Side-chain changes in a minibinder modelled against a zinc-dependent alcohol dehydrogenase

The starting design is a 63-residue minibinder with three strands and a helix, set against a zinc-dependent alcohol dehydrogenase from Actinomycetes, possibly just one domain of the enzyme. All structures here are computed, and every change in binding reflects a model's assessment of the interface rather than a measurement.

Target sequence: MNTPTMRAGLLTAPRVLDPHARLDVPEPGPGELLVRVLASGICGSDLAAWRGTHPYKVAPVVLGHEFCGEVTRVGSELDADDGEFTAGDLVCSAAFSPCDTCAECRRGSPHLCTDRRNLSHEGWQGSFAQYVLLRRNMTHRLPPGTDPVAGALVEPLSIGLHAVRLAGAGAGRTVAVLGSGTIGLSCLLARSE

Starting binder sequence: MSEAKTFYAEIKTDEYTITITVIKYPDGSYSVEAVWRKNDPSDPPDPEAAKIMFEIIERILKR

This is the structural model for those sequences.
């Protein structure tokens, strides 16, 4: 029996990471994508998990949710003629998949989803591995030729630019820091321009 | 200090590049963004970069 395996960085205990763990390559379900990771990032929630202080990213776990990758396979519902995603596409993703069925999702507020599924939670391993499994509703196609590092930063940078715009900062000299984490980094980058 | 301080590190090897940005804010909080990629995209990912990134970030934060 030949189940394909991949290398992954498995956090086995706080501050103990095995970079040589072998896990099964996940099989995409009908609305899912298998993505080969090209670039992956770390933010504050991954650091909290590394330190053992994160509420749900708990060892043993593969971390990582800010990444860019190449689609290798798509599930049967995505493989049809719709053309939304095909093998070879460059993609990035949100950190979670909204459920699409709760009240918040149905009113168009999936960021407030009460039943979201998260990378690095309940067996869904993150992007510090050769492959990561994504769901359709969290995946964004990137232009061909996008630098993978830039692709990995799309989500955190877009959130920060939105927060700066909402705060009314534009040509101002100093931008208010909205918090720690990726949002703060994005706000600082917008100020320097 | 009235403004955030930014710490930047870049590690380039024959196989991969790691970029780390840490921002420390006047209130003692911080933000971290680190990204890893293979230099040759046809090479398989190497999760060793994840371990290296965490270790360097810890040293920058001096915790």
């Amino acid at each position: 029996m030949n189940t394909p395996t991949m290398r992954a960085g498995l956090l086995t205990a706080p501050r103990v990471l095995d970079p040589h763990a072998r896990l099964d390559v996940p099989e995409p379900g009908p609305g899912e994508l298998l993505v080969r990771v090209l670039a992956s990032g770390i933010c504050g929630s991954d650091l909290a998990a590394w330190r053992g202080t994160h509420p749900y990213k708990v060892a043993p776990v593969v971390l990582g949710h800010e990444f860019c990758g190449e689609v290798t396979r798509v599930g049967s519902e995505l493989d049809a003629d719709d053309g939304e995603f095909t093998a070879g596409d460059l993609v990035c993703s949100a950190a979670f998949s909204p459920c699409d069925t709760c009240a918040e999702c149905r009113r168009g507020s999936p960021h407030l989803c009460t039943d979201r599924r998260n990378l690095s939670h309940e067996g869904w391993q993150g992007s510090f591995a050769q492959y990561v499994l994504l769901r359709r509703n969290m995946t964004h196609r990137l232009p061909p030729g996008t630098d993978p590092v830039a692709g990995a930063l799309v989500e955190p940078l877009s959130i920060g630019l939105h927060a700066v715009r909402l705060a009314g900062a534009g040509a101002g000299r100093t931008v208010a820091v909205l918090g720690s984490g990726t949002i703060g980094l994005s706000c600082l980058l917008a100020r320097s321009e | 200090m009235s403004e955030a301080k930014t710490f930047y590190a870049e590690i380039k090897t024959d196989e991969y590049t790691i970029t780390i940005t840490v921002i420390k804010y006047p209130d003692g909080s911080y933000s971290v963004e680190a990204v890893w990629r293979k230099n040759d995209p046809s090479d398989p990912p190497d999760p060793e970069a994840a371990k290296i990134m965490f270790e360097i970030i810890e040293r920058i934060l001096k915790r």

The binder's third strand forms backbone hydrogen bonds with target Ser40 and Ile42, and the following loop passes target Arg36 and Val37. Its helix lies across target Phe128, Leu47 and Trp50, with salt bridges to target Arg15 and Arg51. Each step alters the best binder so far, called the reference, and is compared with it.

Step 1 combines p.Arg37Phe and p.Pro45Val and is predicted to bind more tightly. On the third strand, binder Phe37 meets target Ala39 and Val149 as the arginine did, but brings no charge to this nonpolar patch. In the loop, binder Val45 keeps the proline's contact with target Val37 and exchanges target Gln130 for Leu38 as the pose shifts. Either change could account for the gain, and both enter the reference.

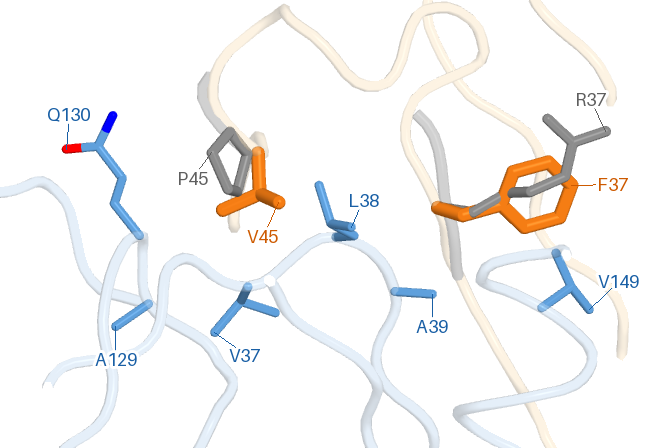
Changes p.Arg37Phe and p.Pro45Val near target Val37, Leu38, Ala39 and Val149, with old side chains gray, new ones orange and target residues blue. Dashes in these pictures mark polar contacts in a single prediction; some don't hold up in repeat predictions, and the text doesn't count them.

Step 2, p.Phe37Tyr, is expected to enhance affinity. The ring still rests on target Ala39 and Val149, and the added hydroxyl has no evident partner. The benefit may come from the adjusted pose, in which binder Val45 gains a backbone hydrogen bond to target Val37, binder Pro44 reaches target Arg36, and binder Val35 moves from target Leu153 to Val149. Tyr37 is carried forward.

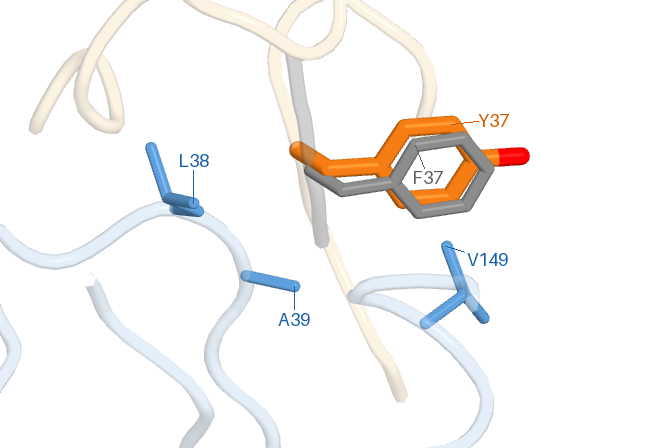
Change p.Phe37Tyr beside target Leu38, Ala39 and Val149.

Step 3 introduces p.Tyr30Asp, p.Ser42Trp, p.Val45Gln and p.Lys51Met, and underperforms badly in silico. On the third strand, binder Asp30 loses the tyrosine's packing against target Leu47 and its hydrogen bond to target Arg51. Binder Gln45 gives up target Leu38 and Ala39 while hydrogen bonding to the backbone of target Ser127 and Ala129. Binder Trp42 adds contact with target Leu38 and Leu90, and binder Met51 stays on target Pro19. The lost packing may outweigh the additions, but no single change can be blamed. The set is dropped.

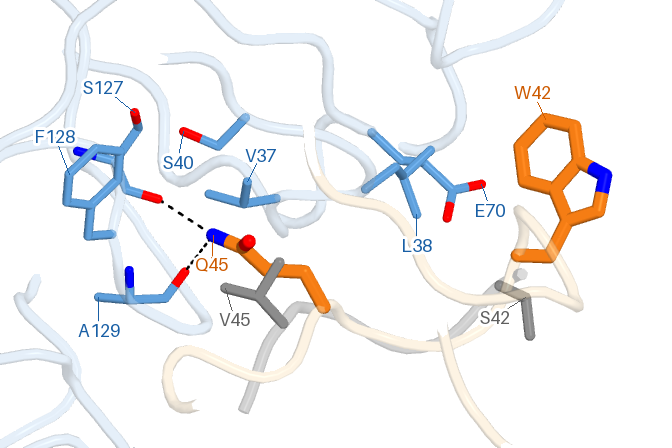
Changes p.Val45Gln and p.Ser42Trp near target Val37, Leu38, Ser127 and Ala129.

Step 4, p.Val45His, is predicted to diminish binding. Histidine still touches target Val37 and Ala39, but loses Leu38 and the backbone bond to Val37. The neighbouring binder Ser42 and Pro44 also let go of target Arg36. A compact, nonpolar valine probably seats this loop better than a larger, polar ring, and the reference keeps it.

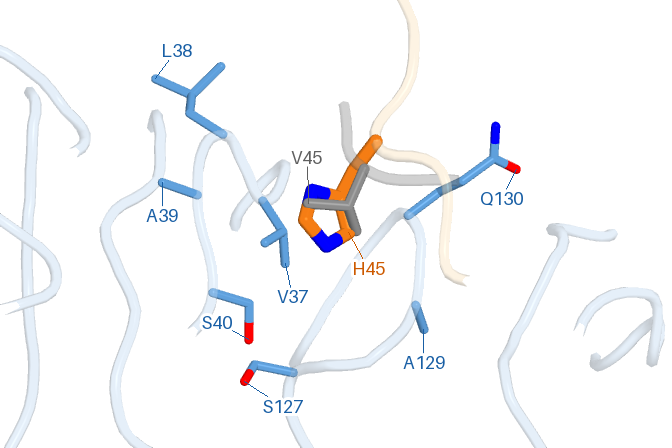
Change p.Val45His beside target Val37, Leu38 and Ala39.

With p.Glu58Asn in step 5, the binder is far less likely to bind, by the model. In the reference, this helix glutamate forms salt bridges with target Arg15 and Arg51, and both packs against and hydrogen bonds to target Trp50. Asparagine is shorter and neutral, and the variant cannot be placed reliably. Loss of the charge pairing is a plausible cause, and the change is discarded.

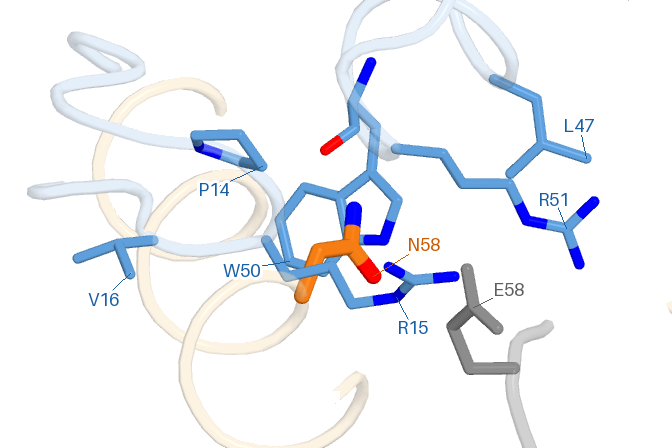
Change p.Glu58Asn near target Arg15, Trp50 and Arg51.

Step 6, p.Glu58Leu, is expected to reduce affinity sharply. Leucine could in principle lie against target Trp50, but its side chain offers nothing to the flanking arginines, and no dependable pose emerges. Hydrophobic bulk seems a poor substitute for negative charge here, so binder Glu58 stays.

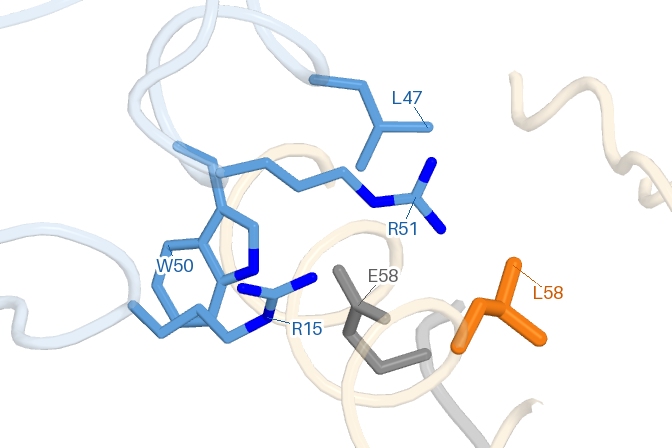
Change p.Glu58Leu near target Arg15, Leu47, Trp50 and Arg51.

Step 7 pairs p.Val45Asn with p.Pro47Leu and is predicted to bind much more weakly. Binder Val45 had covered target Val37, Leu38 and Ala39, while binder Pro47, at the start of the helix, lay against target Arg7, Ala8, Gly9 and Pro19. The variant's position is uncertain. A polar group on the nonpolar strand or a bulkier, less rigid helix start could be responsible, and neither change is kept.

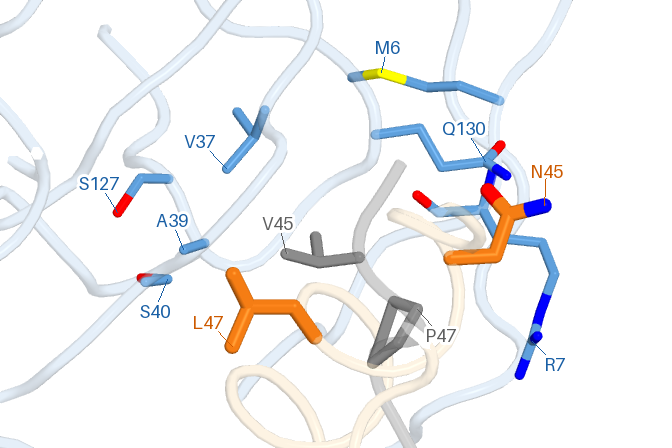
Changes p.Val45Asn and p.Pro47Leu near target Arg7, Val37, Ala39 and Gln130.

In step 8, p.Ala50Lys falls far short of the reference in silico. The binder's alanine sits on the helix directly against target Phe128, and with lysine the model finds no convincing arrangement. A long, charged side chain probably cannot fit where a methyl group meets the ring. Alanine is retained.

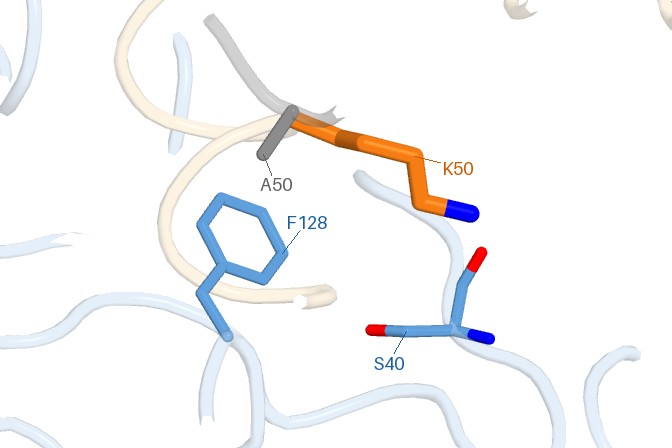
Change p.Ala50Lys near target Ser40 and Phe128.

Step 9, p.Ala34Gln, is predicted to diminish binding severely. Binder Ala34, on the third strand, both touches target Ile42 and shares a backbone hydrogen bond with it. The glutamine variant has no well-defined placement, perhaps because the larger polar side chain crowds this close approach. It is set aside.

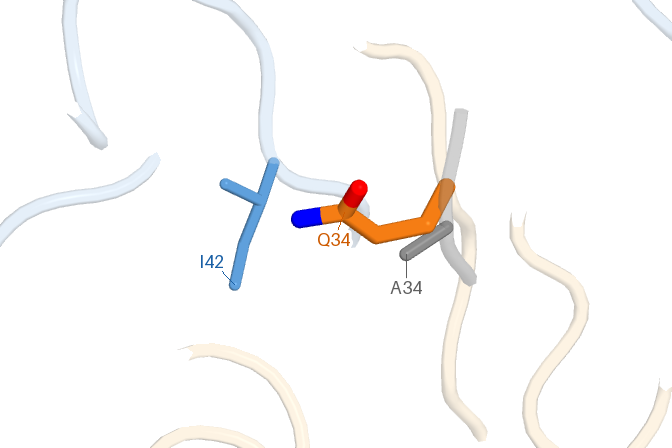
Change p.Ala34Gln beside target Ile42.

Step 10 makes the helix changes p.Lys51Arg, p.Phe54Leu, p.Ile57Ala and p.Glu58Asn, and is expected to reduce affinity. Binder Arg51 touches target Leu17 instead of Pro19. Binder Leu54 keeps target Ile42, Leu47 and Trp50 but loses Leu17, Asp46, Leu63 and Phe128, and binder Ala57 only grazes target Ile42 and Leu47. Binder Asn58 stays on target Trp50 and hydrogen bonds to target Arg51, without the salt bridges. The penalty is milder than for p.Glu58Asn alone, which the contacts do not explain. The reference is unchanged.

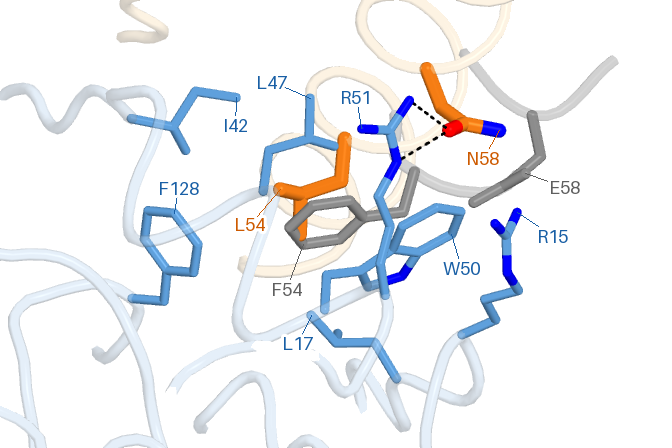
Changes p.Phe54Leu and p.Glu58Asn near target Arg15, Ile42, Leu47, Trp50 and Arg51.

Step 11, p.Thr21Lys, outperforms the reference in silico. The threonine, on the binder's second strand, had no consistent contact with the target, whereas lysine reaches target Leu157 in a shifted pose. No salt bridge appears, so the gain probably comes from the long hydrocarbon stem resting on the leucine. Lys21 joins the reference.

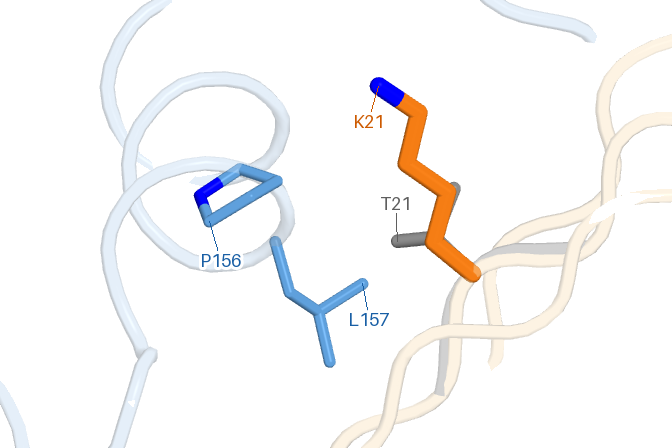
Change p.Thr21Lys near target Pro156 and Leu157.

After p.Ile57Thr in step 12, the binder is predicted to bind far more weakly. The helix isoleucine packed against target Leu47, but the smaller, polar threonine loses that contact and merely brushes target Ile42. Together with the alanine of step 10, this suggests that the position needs enough nonpolar bulk to reach the target. Isoleucine remains.

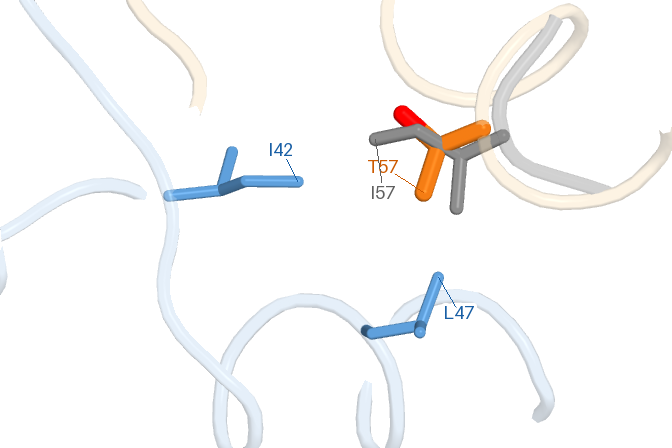
Change p.Ile57Thr near target Ile42 and Leu47.

Step 13 brings together p.Thr6Ile, p.Glu10Asp, p.Tyr30Lys and p.Leu61Glu, and is much less likely to bind, by the model. On the first strand, binder Ile6 loses a marginal contact with target Thr174, and binder Asp10 gains a salt bridge to target Arg173. On the helix, binder Glu61 gains one to target Arg51. Binder Lys30, however, loses the tyrosine's hold on target Leu47 and Arg51, and binder Val32 and Ala34 no longer pack against target Ile42. Removing Tyr30 is a suspect, as in step 3, though it is never tested alone. None of these changes is adopted.

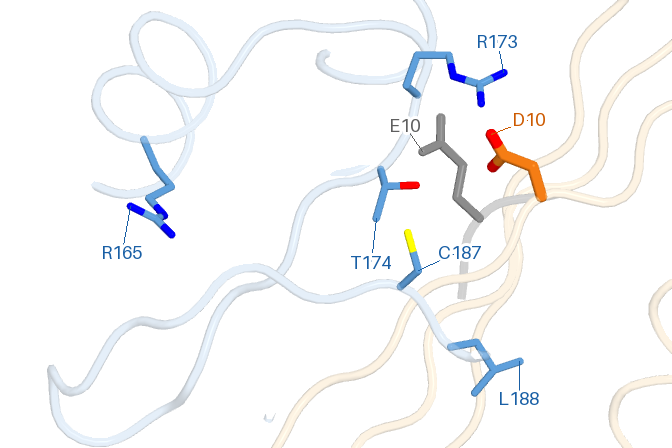
Change p.Glu10Asp near target Arg165, Arg173 and Thr174.

Step 14, p.Trp36Phe, is predicted to boost binding. On the third strand, phenylalanine preserves the backbone pairing with target Ser40 and the packing against target Ser40 and Phe128, although the tryptophan's side-chain hydrogen bond to the Ser40 backbone disappears. Binder Val35 now reaches target Ser40 too. The smaller ring may let the strand settle more comfortably, and it is carried forward.

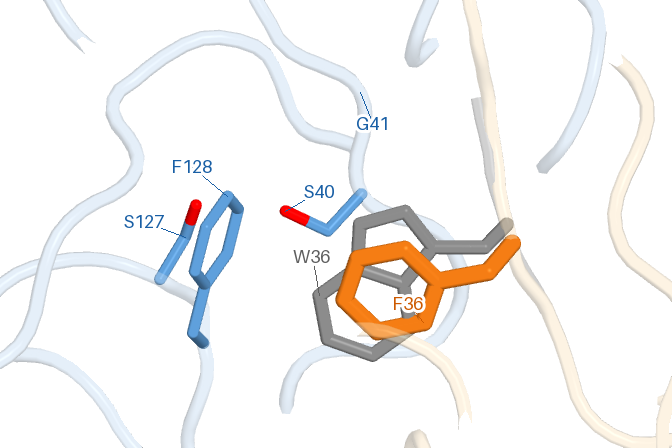
Change p.Trp36Phe beside target Ser40, Gly41 and Phe128.

Step 15 combines p.Tyr8Leu, p.Thr19Leu, p.Ser31Asp and p.Phe54Val, and is expected to enhance affinity. Binder positions 8, 19 and 31, on successive strands, previously had no lasting contact with the target. Binder Leu8 now lies against target Gly160 and Leu161 and forms a backbone hydrogen bond with target Leu178. Binder Leu19 skims target Leu157 and Leu161, while binder Asp31 remains unengaged. Binder Val54 keeps only target Trp50 from the phenylalanine's broad patch, and binder Ala34 loses its backbone bond to target Ile42. The first strand's new contacts may outweigh these losses, but the effects cannot be separated. The whole set enters the reference.

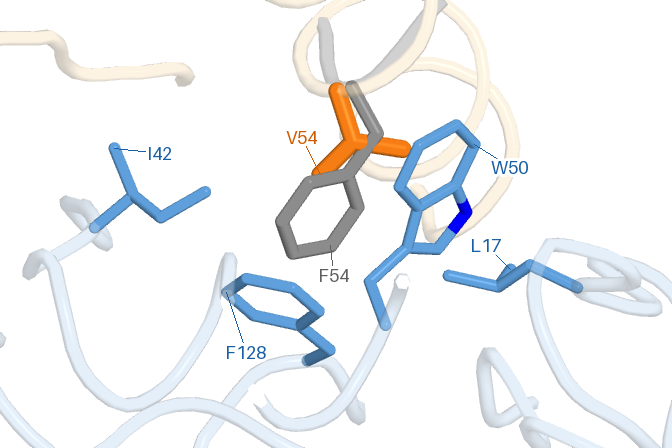
Change p.Phe54Val near target Leu17, Ile42, Trp50 and Phe128.

Step 16, p.Glu33Pro, is predicted to weaken binding greatly. The binder's glutamate rested on target Leu157, close to the like charge of target Glu155. Proline removes that apparent repulsion, yet the model no longer settles on a pose. Lacking a backbone NH and restricted in its geometry, proline probably distorts the third strand. Glu33 stays.

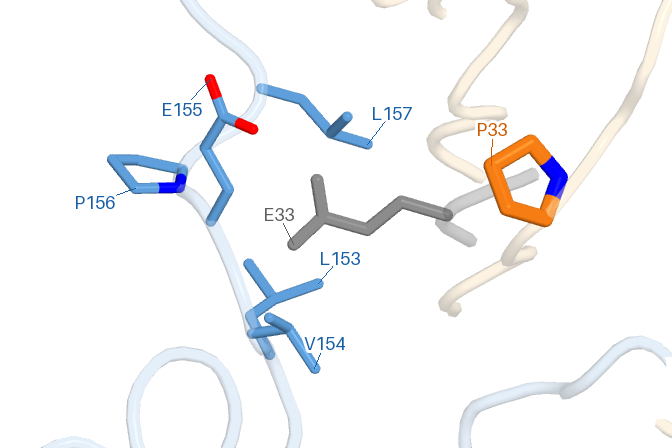
Change p.Glu33Pro near target Leu153, Glu155 and Leu157.

Step 17, p.Asp43Glu, leaves predicted affinity essentially unchanged. The binder's loop aspartate has only glancing contact with target Arg36, Val37 and Leu38, and glutamate likewise just grazes Arg36 and Leu38. Lengthening a peripheral side chain of the same charge seems to matter little, and the change is not taken up.

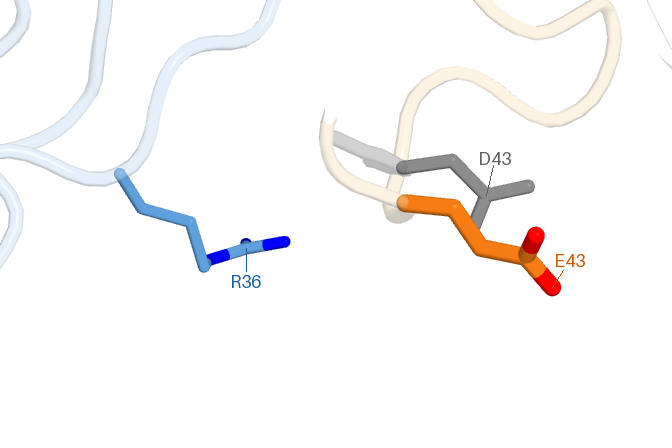
Change p.Asp43Glu beside target Arg36.

The best design is the one from step 15, which is predicted to bind far more tightly than the starting binder and has a confidently modelled interface. It carries p.Tyr8Leu, p.Thr19Leu, p.Thr21Lys, p.Ser31Asp, p.Trp36Phe, p.Arg37Tyr, p.Pro45Val and p.Phe54Val. Its first strand runs alongside the target's, with binder Thr6, Leu8 and Lys12 forming backbone hydrogen bonds to target Ser180, Leu178 and Thr174, respectively, and binder Glu10 forms a salt bridge with target Arg165.

Final binder sequence: MSEAKTFLAEIKTDEYTILIKVIKYPDGSYDVEAVFYKNDPSDPVDPEAAKIMVEIIERILKR

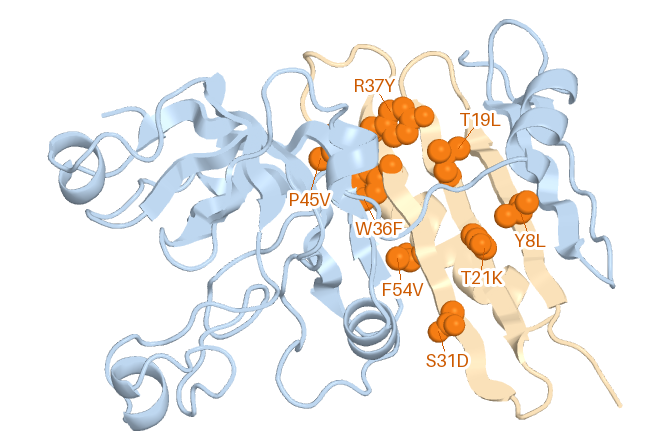
The final complex, with the target pale blue, the binder pale orange and the side chains that differ from the start shown as orange spheres.

The predictions favor a binder that pairs its backbone with the target's strands and covers the adjoining nonpolar surfaces with side chains of fitting size. On the binder's strands, they favor phenylalanine at 36 against target Ser40 and Phe128, tyrosine at 37 over target Ala39 and Val149, and a long side chain such as lysine at 21 to reach target Leu157. Leu8 and Tyr30 also appear useful, though only from combined changes. The loop is best served by a compact valine at 45, against target Val37 to Ala39. On the helix, the model prefers a small residue at 50 facing target Phe128, isoleucine at 57 near target Ile42 and Leu47, and glutamate at 58 for target Arg15 and Arg51, while a large ring at 54 seems dispensable in the final design. The predictions argue against long polar side chains at binder positions 34 and 50, polar replacements at 45 and 57, loss of the negative charge at 58, and proline within the strand at 33.